Designing a nanobody against a bacterial plasmid stabilization protein

The surface this nanobody covers on its target, a bacterial plasmid stabilization protein, is mostly helical, with a short loop and part of a strand alongside. Greasy leucines lie among positively charged arginines. All structures here are computer models, and the effects on binding are predictions from scoring them, not measurements.

Target sequence: MITLLAKAERDLRRIGPGPQRGRILAGLRDLDAGSDNLDTKALVGSAPWLRLRVGDYRVLYRDTDSAAGVVHVITRIVHRRELDRAVTTLPEG

Starting nanobody: QVQLVESGGGLVQPGGRLRLSCAASGFRQPPSSEQWYRQSPGTERELVAAIIGFINFTDYGDSVKGRFTISRDNAKTTVYLEMNSLKPEDTATYYCSAARGRDFYWGRGTQVTVSS

Predicted complex (target, then binder):
């Protein structure tokens, strides 16, 4: 399951409809499905936060458990040039 | 073949209401998002509303926010645009669009005219 936090929703609106948003959404569908071929990494020094790479974009998220299974909580969707700055604003885990 | 067919357009008075429908067929896999765009002669096509069902996300152009509502049915075959408090500035051809990956699909459009 995918849940977008308020900042991630604003990020997605800023990107807007287009090929880049289409690729990001395909990545989120694959994340929801538990696909093997995703480019994910733990963010060094920022546990429990993870990063999904989709082209030039980075999806920052964490996983939480629920009665219905794993929930991927998306906090940011940023261009790679903004990644370091976005990571400094992540909540401590 | 993918087809998007809009309906529900027409002539309406200022302050009136309309509901546009977009019927989709020919998709082998569901689109990732659906949108409404509009265009008046001599202008660029502009986003009116977008919906991304699997993440419960909607988006609206600034000029229609609070007046228009995008939705889709439970069968995911029809997308709607509920238009309230219509103004002359809303007069345009309205196009349904669907996105799948990098591909965009477009309907032929339906005319909405808001006039006294």
């Amino acid at each position: 399951m995918i849940t977008l936090l308020a900042k991630a929703e604003r990020d997605l609106r800023r990107i807007g409809p287009g090929p880049q948003r289409g690729r990001i959404l395909a990545g989120l569908r694959d994340l929801d499905a538990g696909s093997d071929n995703l480019d994910t990494k733990a963010l060094v020094g920022s546990a429990p936060w993870l990063r999904l790479r989709v082209g030039d974009y980075r999806v920052l998220y964490r996983d939480t458990d629920s009665a219905a299974g794993v929930v991927h909580v998306i906090t940011r969707i940023v261009h790679r040039r903004e990644l370091d700055r976005a990571v400094t604003t992540l909540p401590e885990g | 073949q993918v087809q998007l067919v809009e309906s529900g357009g027409g002539l309406v008075q200022p302050g009136g209401r309309l509901r546009l429908s977009c019927a989709a067929s020919g998709f082998r896999q569901p689109p990732s998002s659906e949108q409404w765009y509009r265009q008046s002669p001599g202008t660029e096509r502009e986003l009116v509303a977008a919906i991304i069902g699997f993440i419960n996300f909607t988006d609206y152009g600034d000029s229609v926010k609070g007046r228009f509502t995008i939705s889709r049915d439970n069968a995911k075959t029809t997308v709607y645009l509920e238009m309230n408090s219509l103004k002359p500035e809303d007069t345009a051809t309205y196009y349904c669009s669907a996105a799948r990956g990098r591909d965009f699909y477009w309907g032929r459009g339906t005319q909405v005219t808001v006039s006294s």

Numbering is sequential along each chain, not by an antibody scheme, and residues are the binder's unless marked as the target's. Of the three binding loops, CDR2 supplies most of the starting contacts. Each variant is built on and compared with the parent sequence, the best design so far.

What does p.Arg28Thr/p.Ser33Glu/p.Ile52Leu do? It scores about level with the parent sequence and is not kept. In CDR1, position 28 stays out of contact, while Glu33 replaces a serine that grazes target Leu25, rests on target Pro17 and forms a salt bridge with target Arg21. In CDR2, Leu52 meets target Leu25 as isoleucine does. Arg102 in CDR3 stops packing against target Arg23, so gains and losses may cancel.

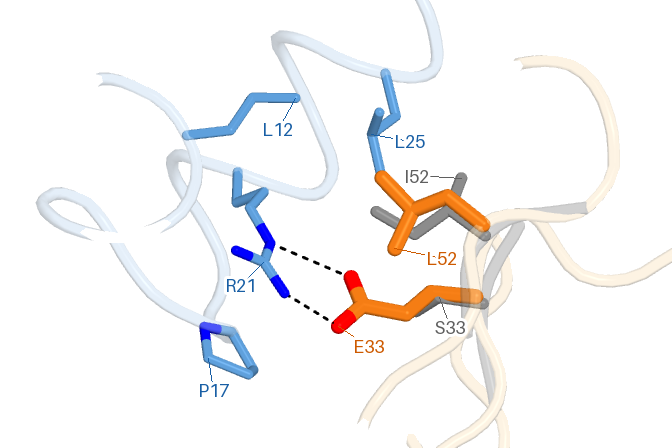
The p.Ser33Glu/p.Ile52Leu substitutions, with old side chains gray, new ones orange, and target Pro17, Arg21 and Leu25 blue. Each close-up shows one of several predicted models, with close polar atoms joined by dashes; some don't hold up in repeat predictions, and the text doesn't count them.

How does p.Pro31Leu/p.Ile52Val/p.Phe54Ile fare? It scores below the parent sequence and is dropped. Leu31 turns a faint touch on target Arg29 into a backbone hydrogen bond, and Val52 still meets target Leu25. However, Phe54 spans target Leu25, Leu28 and Arg29, whereas Ile54 reaches only the arginine. Losing the ring's cover over the leucines is the likeliest cost, though it is not tested alone.

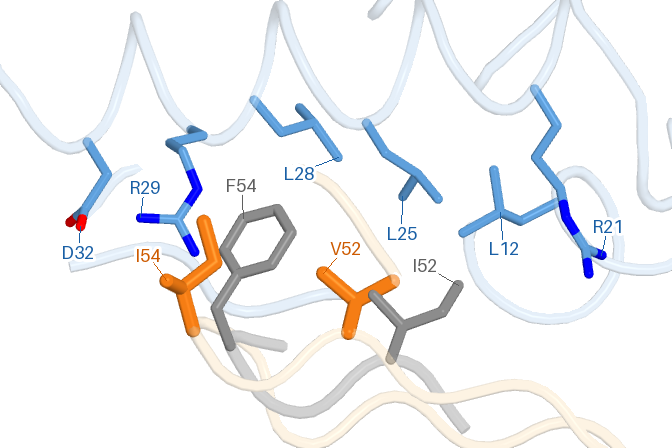
The p.Ile52Val/p.Phe54Ile substitutions beside target Leu25, Leu28 and Arg29.

Does p.Ala99Pro, in CDR3, make a difference? The variant scores about the same, so the parent sequence stands. Proline restricts the backbone, but neither residue has a steady target contact here. Arg102 again loses its packing against target Arg23.

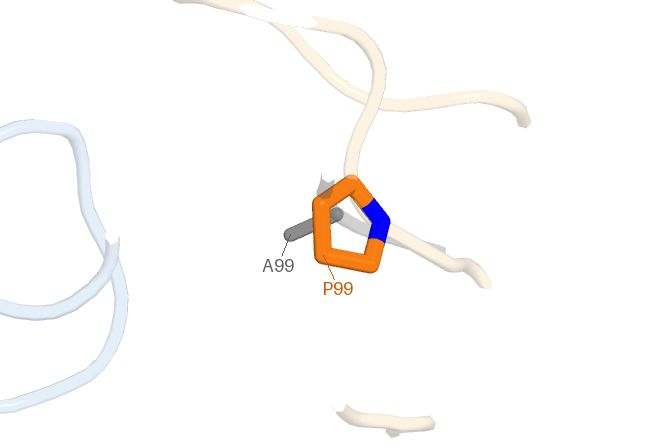
The p.Ala99Pro substitution, with no target residue near enough to draw.

What comes of p.Pro31Phe, in CDR1? It scores on a par with the parent sequence and is set aside. Like proline, phenylalanine only brushes target Arg29, so the ring probably buries little surface. Arg102 also comes off target Arg23.

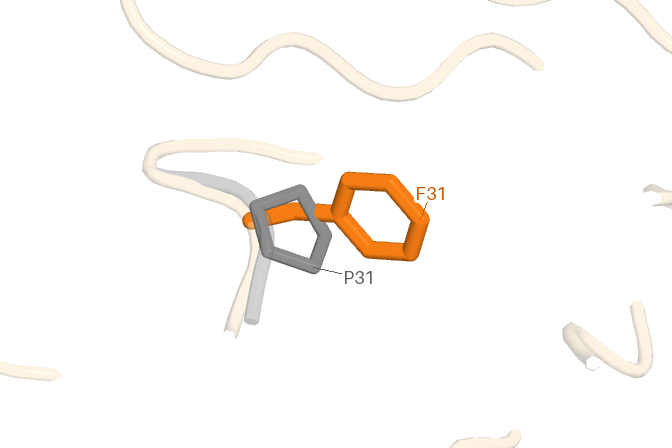
The p.Pro31Phe substitution, with no target residue in drawing range.

How does CDR2 respond to p.Ile52Thr? The score is essentially unchanged, and isoleucine stays. Threonine is smaller and more polar but similarly branched, which may be why it still fits against target Leu25. Phe57 gains contacts with target Leu4 and Arg21, and Asp59 forms a salt bridge with that arginine, without net benefit.

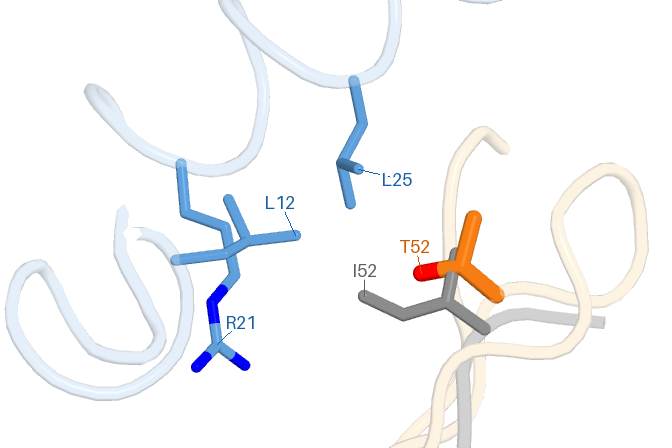
The p.Ile52Thr substitution near target Leu12, Arg21 and Leu25.

And what of p.Phe104His, in CDR3? This too scores level and is not adopted. Phenylalanine lies against target Gly18, while histidine finds no lasting partner. Electrostatics may compensate: Arg102 leaves the like-charged target Arg23, and Asp59 pairs with target Arg21.

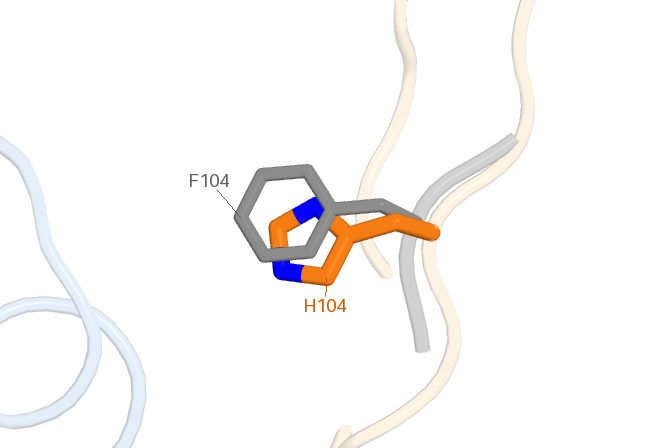
The p.Phe104His substitution, with the old binder laid onto the new pose and no target residue near enough to draw.

What happens with p.Phe54Asn/p.Ile55Ser/p.Phe104Gln? The variant scores far below the parent sequence and is discarded. In the parent sequence, Phe54 covers target Leu25, Leu28 and Arg29, Ile55 covers Ile2 and Leu4 on the target's strand, and Phe104 meets target Gly18. With all three made polar, the binder cannot be placed reliably, plausibly because too much hydrophobic contact disappears at once.

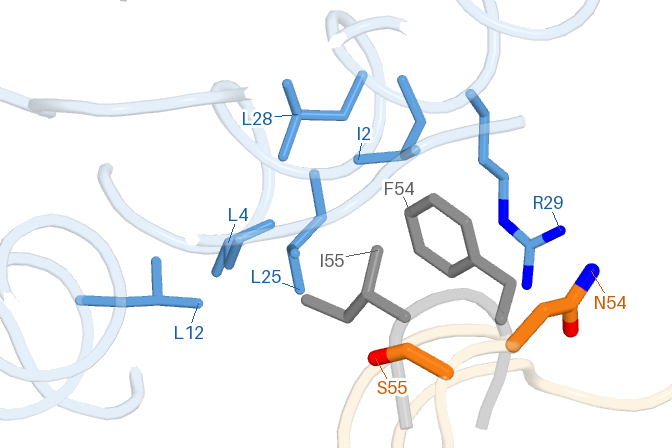
The p.Phe54Asn/p.Ile55Ser substitutions laid onto the earlier pose, near target Ile2, Leu4, Leu25, Leu28 and Arg29.

Where does p.Ile55Leu/p.Ala99Pro/p.Gly101Thr land? It scores above the parent sequence and replaces it. Leu55 keeps target Ile2 but loses target Leu4 in this model, and Pro99 now skims target Gly18. Gly101 hardly reaches target Gly22, whereas Thr101 makes a backbone hydrogen bond to target Arg23, from which Arg102 withdraws. Trading charge repulsion for a hydrogen bond could explain the gain. Proline alone was neutral, but the individual contributions remain unresolved.

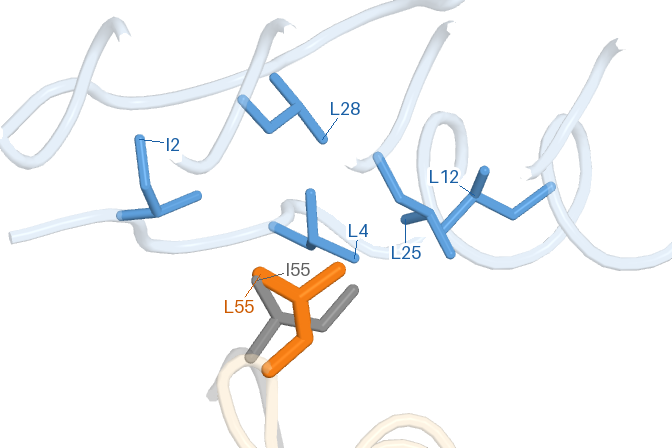
The p.Ile55Leu substitution among target Ile2, Leu4 and Leu28.

What is the effect of p.Ser32Met, in CDR1? The variant scores above the parent sequence and is carried forward. Serine contacts only target Leu25, while methionine stretches across target Leu25, Ala26 and Arg29. This substitution acts alone, and its long, nonpolar side chain probably helps by burying more of the helix face.

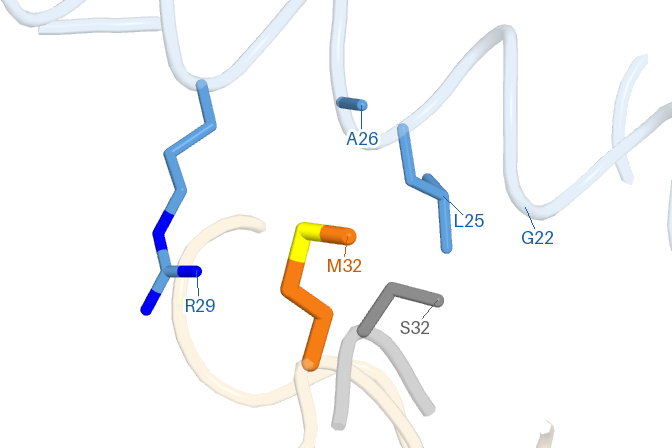
The p.Ser32Met substitution beside target Gly22, Leu25, Ala26 and Arg29.

How does p.Met32Ile compare? The two score about alike, so methionine remains. Isoleucine holds the same contacts and adds target Gly22. Elsewhere, Phe104 picks up target Pro19, and the Thr101 hydrogen bond to target Arg23, which varies between models, reappears. Either hydrophobic side chain seems adequate, and extra contacts need not raise a score.

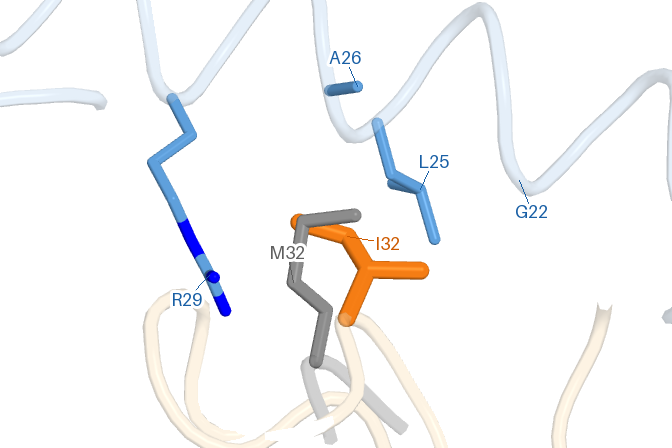
The p.Met32Ile substitution beside target Gly22, Leu25, Ala26 and Arg29.

What follows from p.Ala50Pro, at the start of CDR2? It scores far below the parent sequence and is rejected. Alanine only lightly touches target Pro17 and Arg21, yet the variant has no dependable binding pose. Those contacts do not explain such a drop. Proline lacks a backbone amide hydrogen and may distort the structure supporting CDR2.

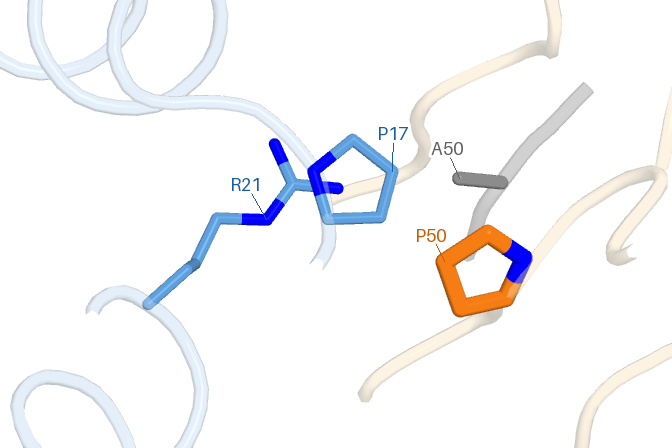
The p.Ala50Pro substitution near target Pro17 and Arg21.

How does p.Gln35Met/p.Phe54Trp/p.Asp59Tyr turn out? Its score falls far below that of the parent sequence, which is retained. Beforehand, Gln35 rests on target Pro17, Phe54 fits against target Leu25, Leu28 and Arg29, and Asp59 forms a salt bridge with target Arg13. Afterward, the binder's placement is uncertain. Tyrosine removes a complementary charge and tryptophan may be too bulky, but the causes cannot be separated.

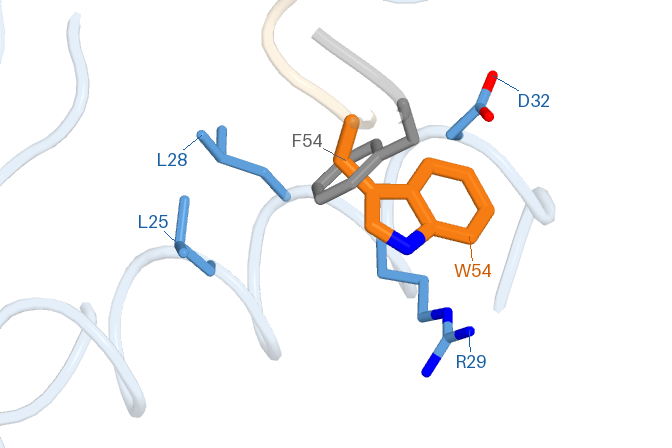
The p.Phe54Trp substitution laid onto the earlier pose, by target Leu25, Leu28 and Arg29.

What does p.Ile52Gln/p.Phe57Trp/p.Thr58Glu bring? It scores far below the parent sequence and goes no further. The binder sits differently: Phe57 lies on target Glu9, Leu12 and Arg13, but Trp57 lands on target Ile2, Leu25, Leu28 and Arg29. Gln52 leaves target Leu25 and merely grazes target Leu4 and Glu9, while Glu58 loses threonine's backbone hydrogen bond to target Arg13. Together, the substitutions appear to disrupt how CDR2 lines up with the helices.

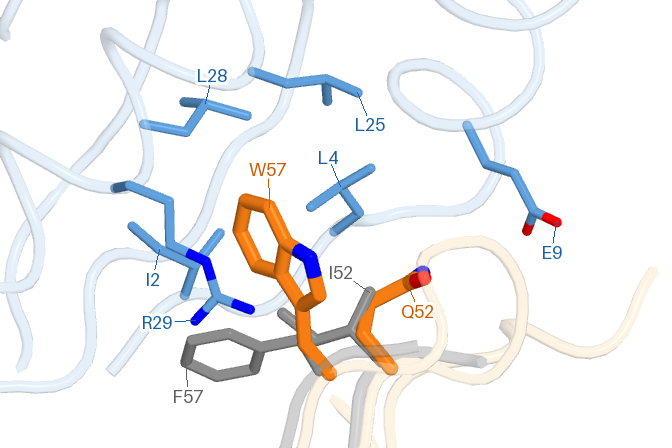
The p.Ile52Gln/p.Phe57Trp substitutions, with the old binder laid onto the new pose, near target Ile2, Leu4, Glu9, Leu25 and Leu28.

What about p.Ser33Asn/p.Leu55Arg/p.Phe57Leu? Scoring far below the parent sequence, it is also dropped. No trustworthy pose emerges. Ser33 has little to lose at target Leu25, but Leu55 covers target Ile2 and Leu4 in the parent sequence, and Phe57 covers target Glu9, Leu12 and Arg13. A charge on the greasy strand and the loss of a broad ring are both plausible causes.

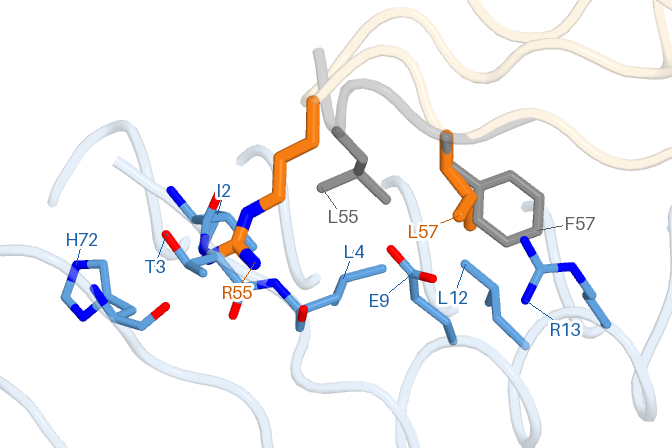
The p.Leu55Arg/p.Phe57Leu substitutions laid onto the earlier pose, near target Ile2, Leu4, Glu9, Leu12 and Arg13.

How does p.Pro30Ser/p.Ile52Leu/p.Phe54Asn perform? It scores far below the parent sequence, which stays, and its position on the target is unresolved. Pro30 has no stable contact, and leucine at 52 preserved packing against target Leu25 in an earlier, neutral variant. Suspicion therefore falls on the small, polar Asn54, a poor match for target Leu25 and Leu28.

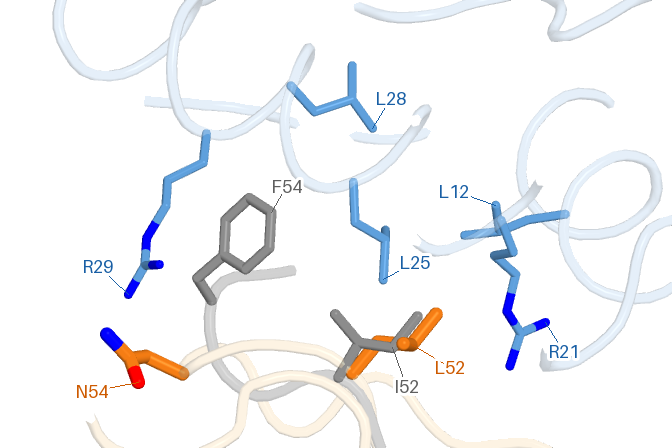
The p.Ile52Leu/p.Phe54Asn substitutions laid onto the earlier pose, beside target Leu25, Leu28 and Arg29.

What results from p.Pro31Phe/p.Ser33Glu/p.Gln35Val, all in CDR1? The variant scores above the parent sequence and takes its place. Position 31 has no steady contact either way, and Val35 rests on target Pro17 as glutamine does. Glu33 firms up serine's faint contact with target Leu25 and adds a salt bridge to target Arg21. Thr101 gains packing against target Arg23, while Phe104 leaves target Pro17. The salt bridge may help, but it appeared earlier without a net gain, so the nonpolar valine or the changed background may matter too.

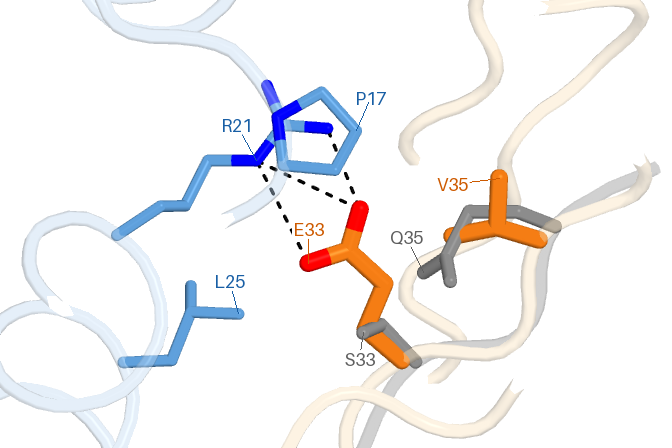
The p.Ser33Glu/p.Gln35Val substitutions with target Pro17, Arg21 and Leu25.

How does p.Met32Ile behave in this background? It again scores about even, and methionine is kept. Both side chains cover target Leu25, Ala26 and Arg29. Phe54 loses target Leu25 and Leu55 loses target Leu4, at no evident cost.

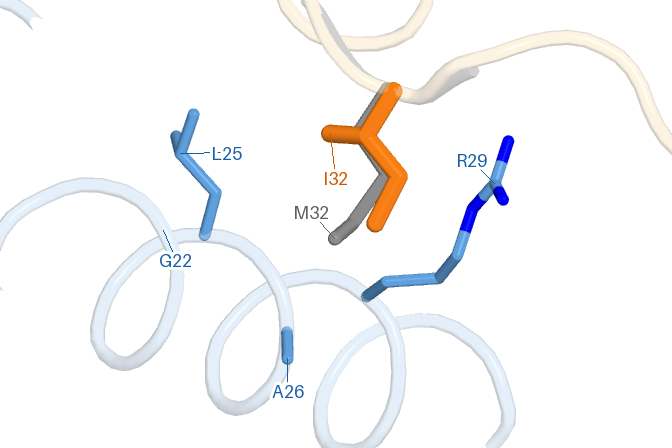
The p.Met32Ile substitution next to target Gly22, Leu25, Ala26 and Arg29.

What does p.Gln29Ser do in CDR1? It scores much like the parent sequence and is not taken up. Neither polar side chain holds a target contact, which fits the lack of effect.

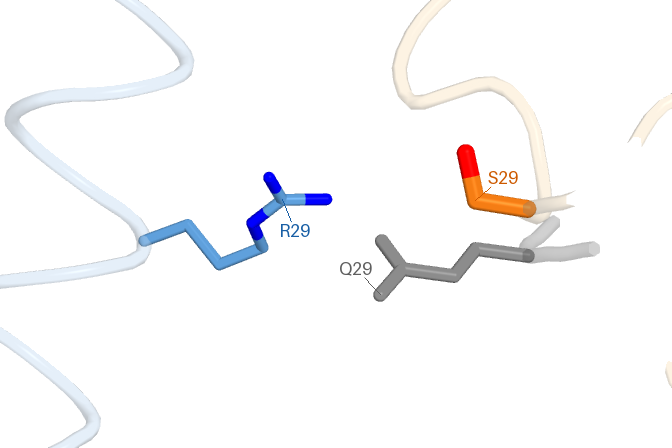
The p.Gln29Ser substitution in the binder, near target Arg29.

The best design overall carries p.Pro31Phe/p.Ser32Met/p.Ser33Glu/p.Gln35Val/p.Ile55Leu/p.Ala99Pro/p.Gly101Thr. It scores far above the starting nanobody, and its interface is predicted with confidence.

Final nanobody: QVQLVESGGGLVQPGGRLRLSCAASGFRQPFMEEVWYRQSPGTERELVAAIIGFLNFTDYGDSVKGRFTISRDNAKTTVYLEMNSLKPEDTATYYCSAPRTRDFYWGRGTQVTVSS

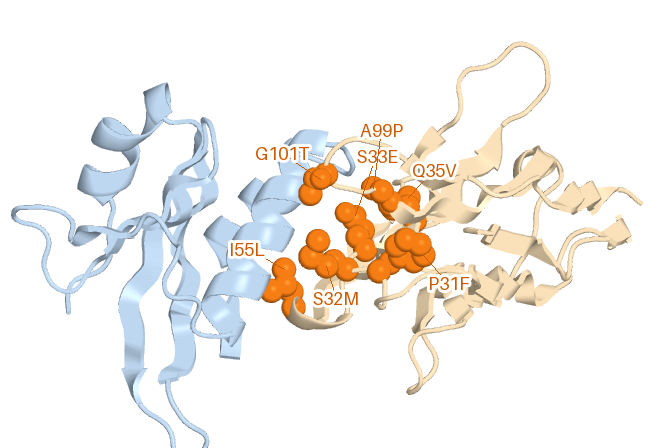
The whole final complex, with the target pale blue, the binder pale orange and side chains that differ from the start as orange spheres.

What, then, does this target want? The predictions favor a hydrophobic center in CDR2: phenylalanine at 54 over target Leu25, Leu28 and Arg29, phenylalanine at 57 over target Glu9, Leu12 and Arg13, and leucine or isoleucine at 55 against the strand. Position 52 accepts a modest branched side chain. Methionine or isoleucine at 32 extends the cover along the helix, and Val35 and the more replaceable Phe104 lie around the target's loop.

Around that center, the favored design gives the target's arginines partners: acidic Glu33 for target Arg21, acidic Asp59 and a backbone hydrogen bond from Thr58 for target Arg13, and a backbone hydrogen bond from Thr101 for target Arg23. The predictions argue against proline at 50. On the evidence of combined substitutions, they also argue against shrinking or enlarging the rings at 54 and 57, placing polar or charged residues at 54 and 55, and giving up the acid at 59.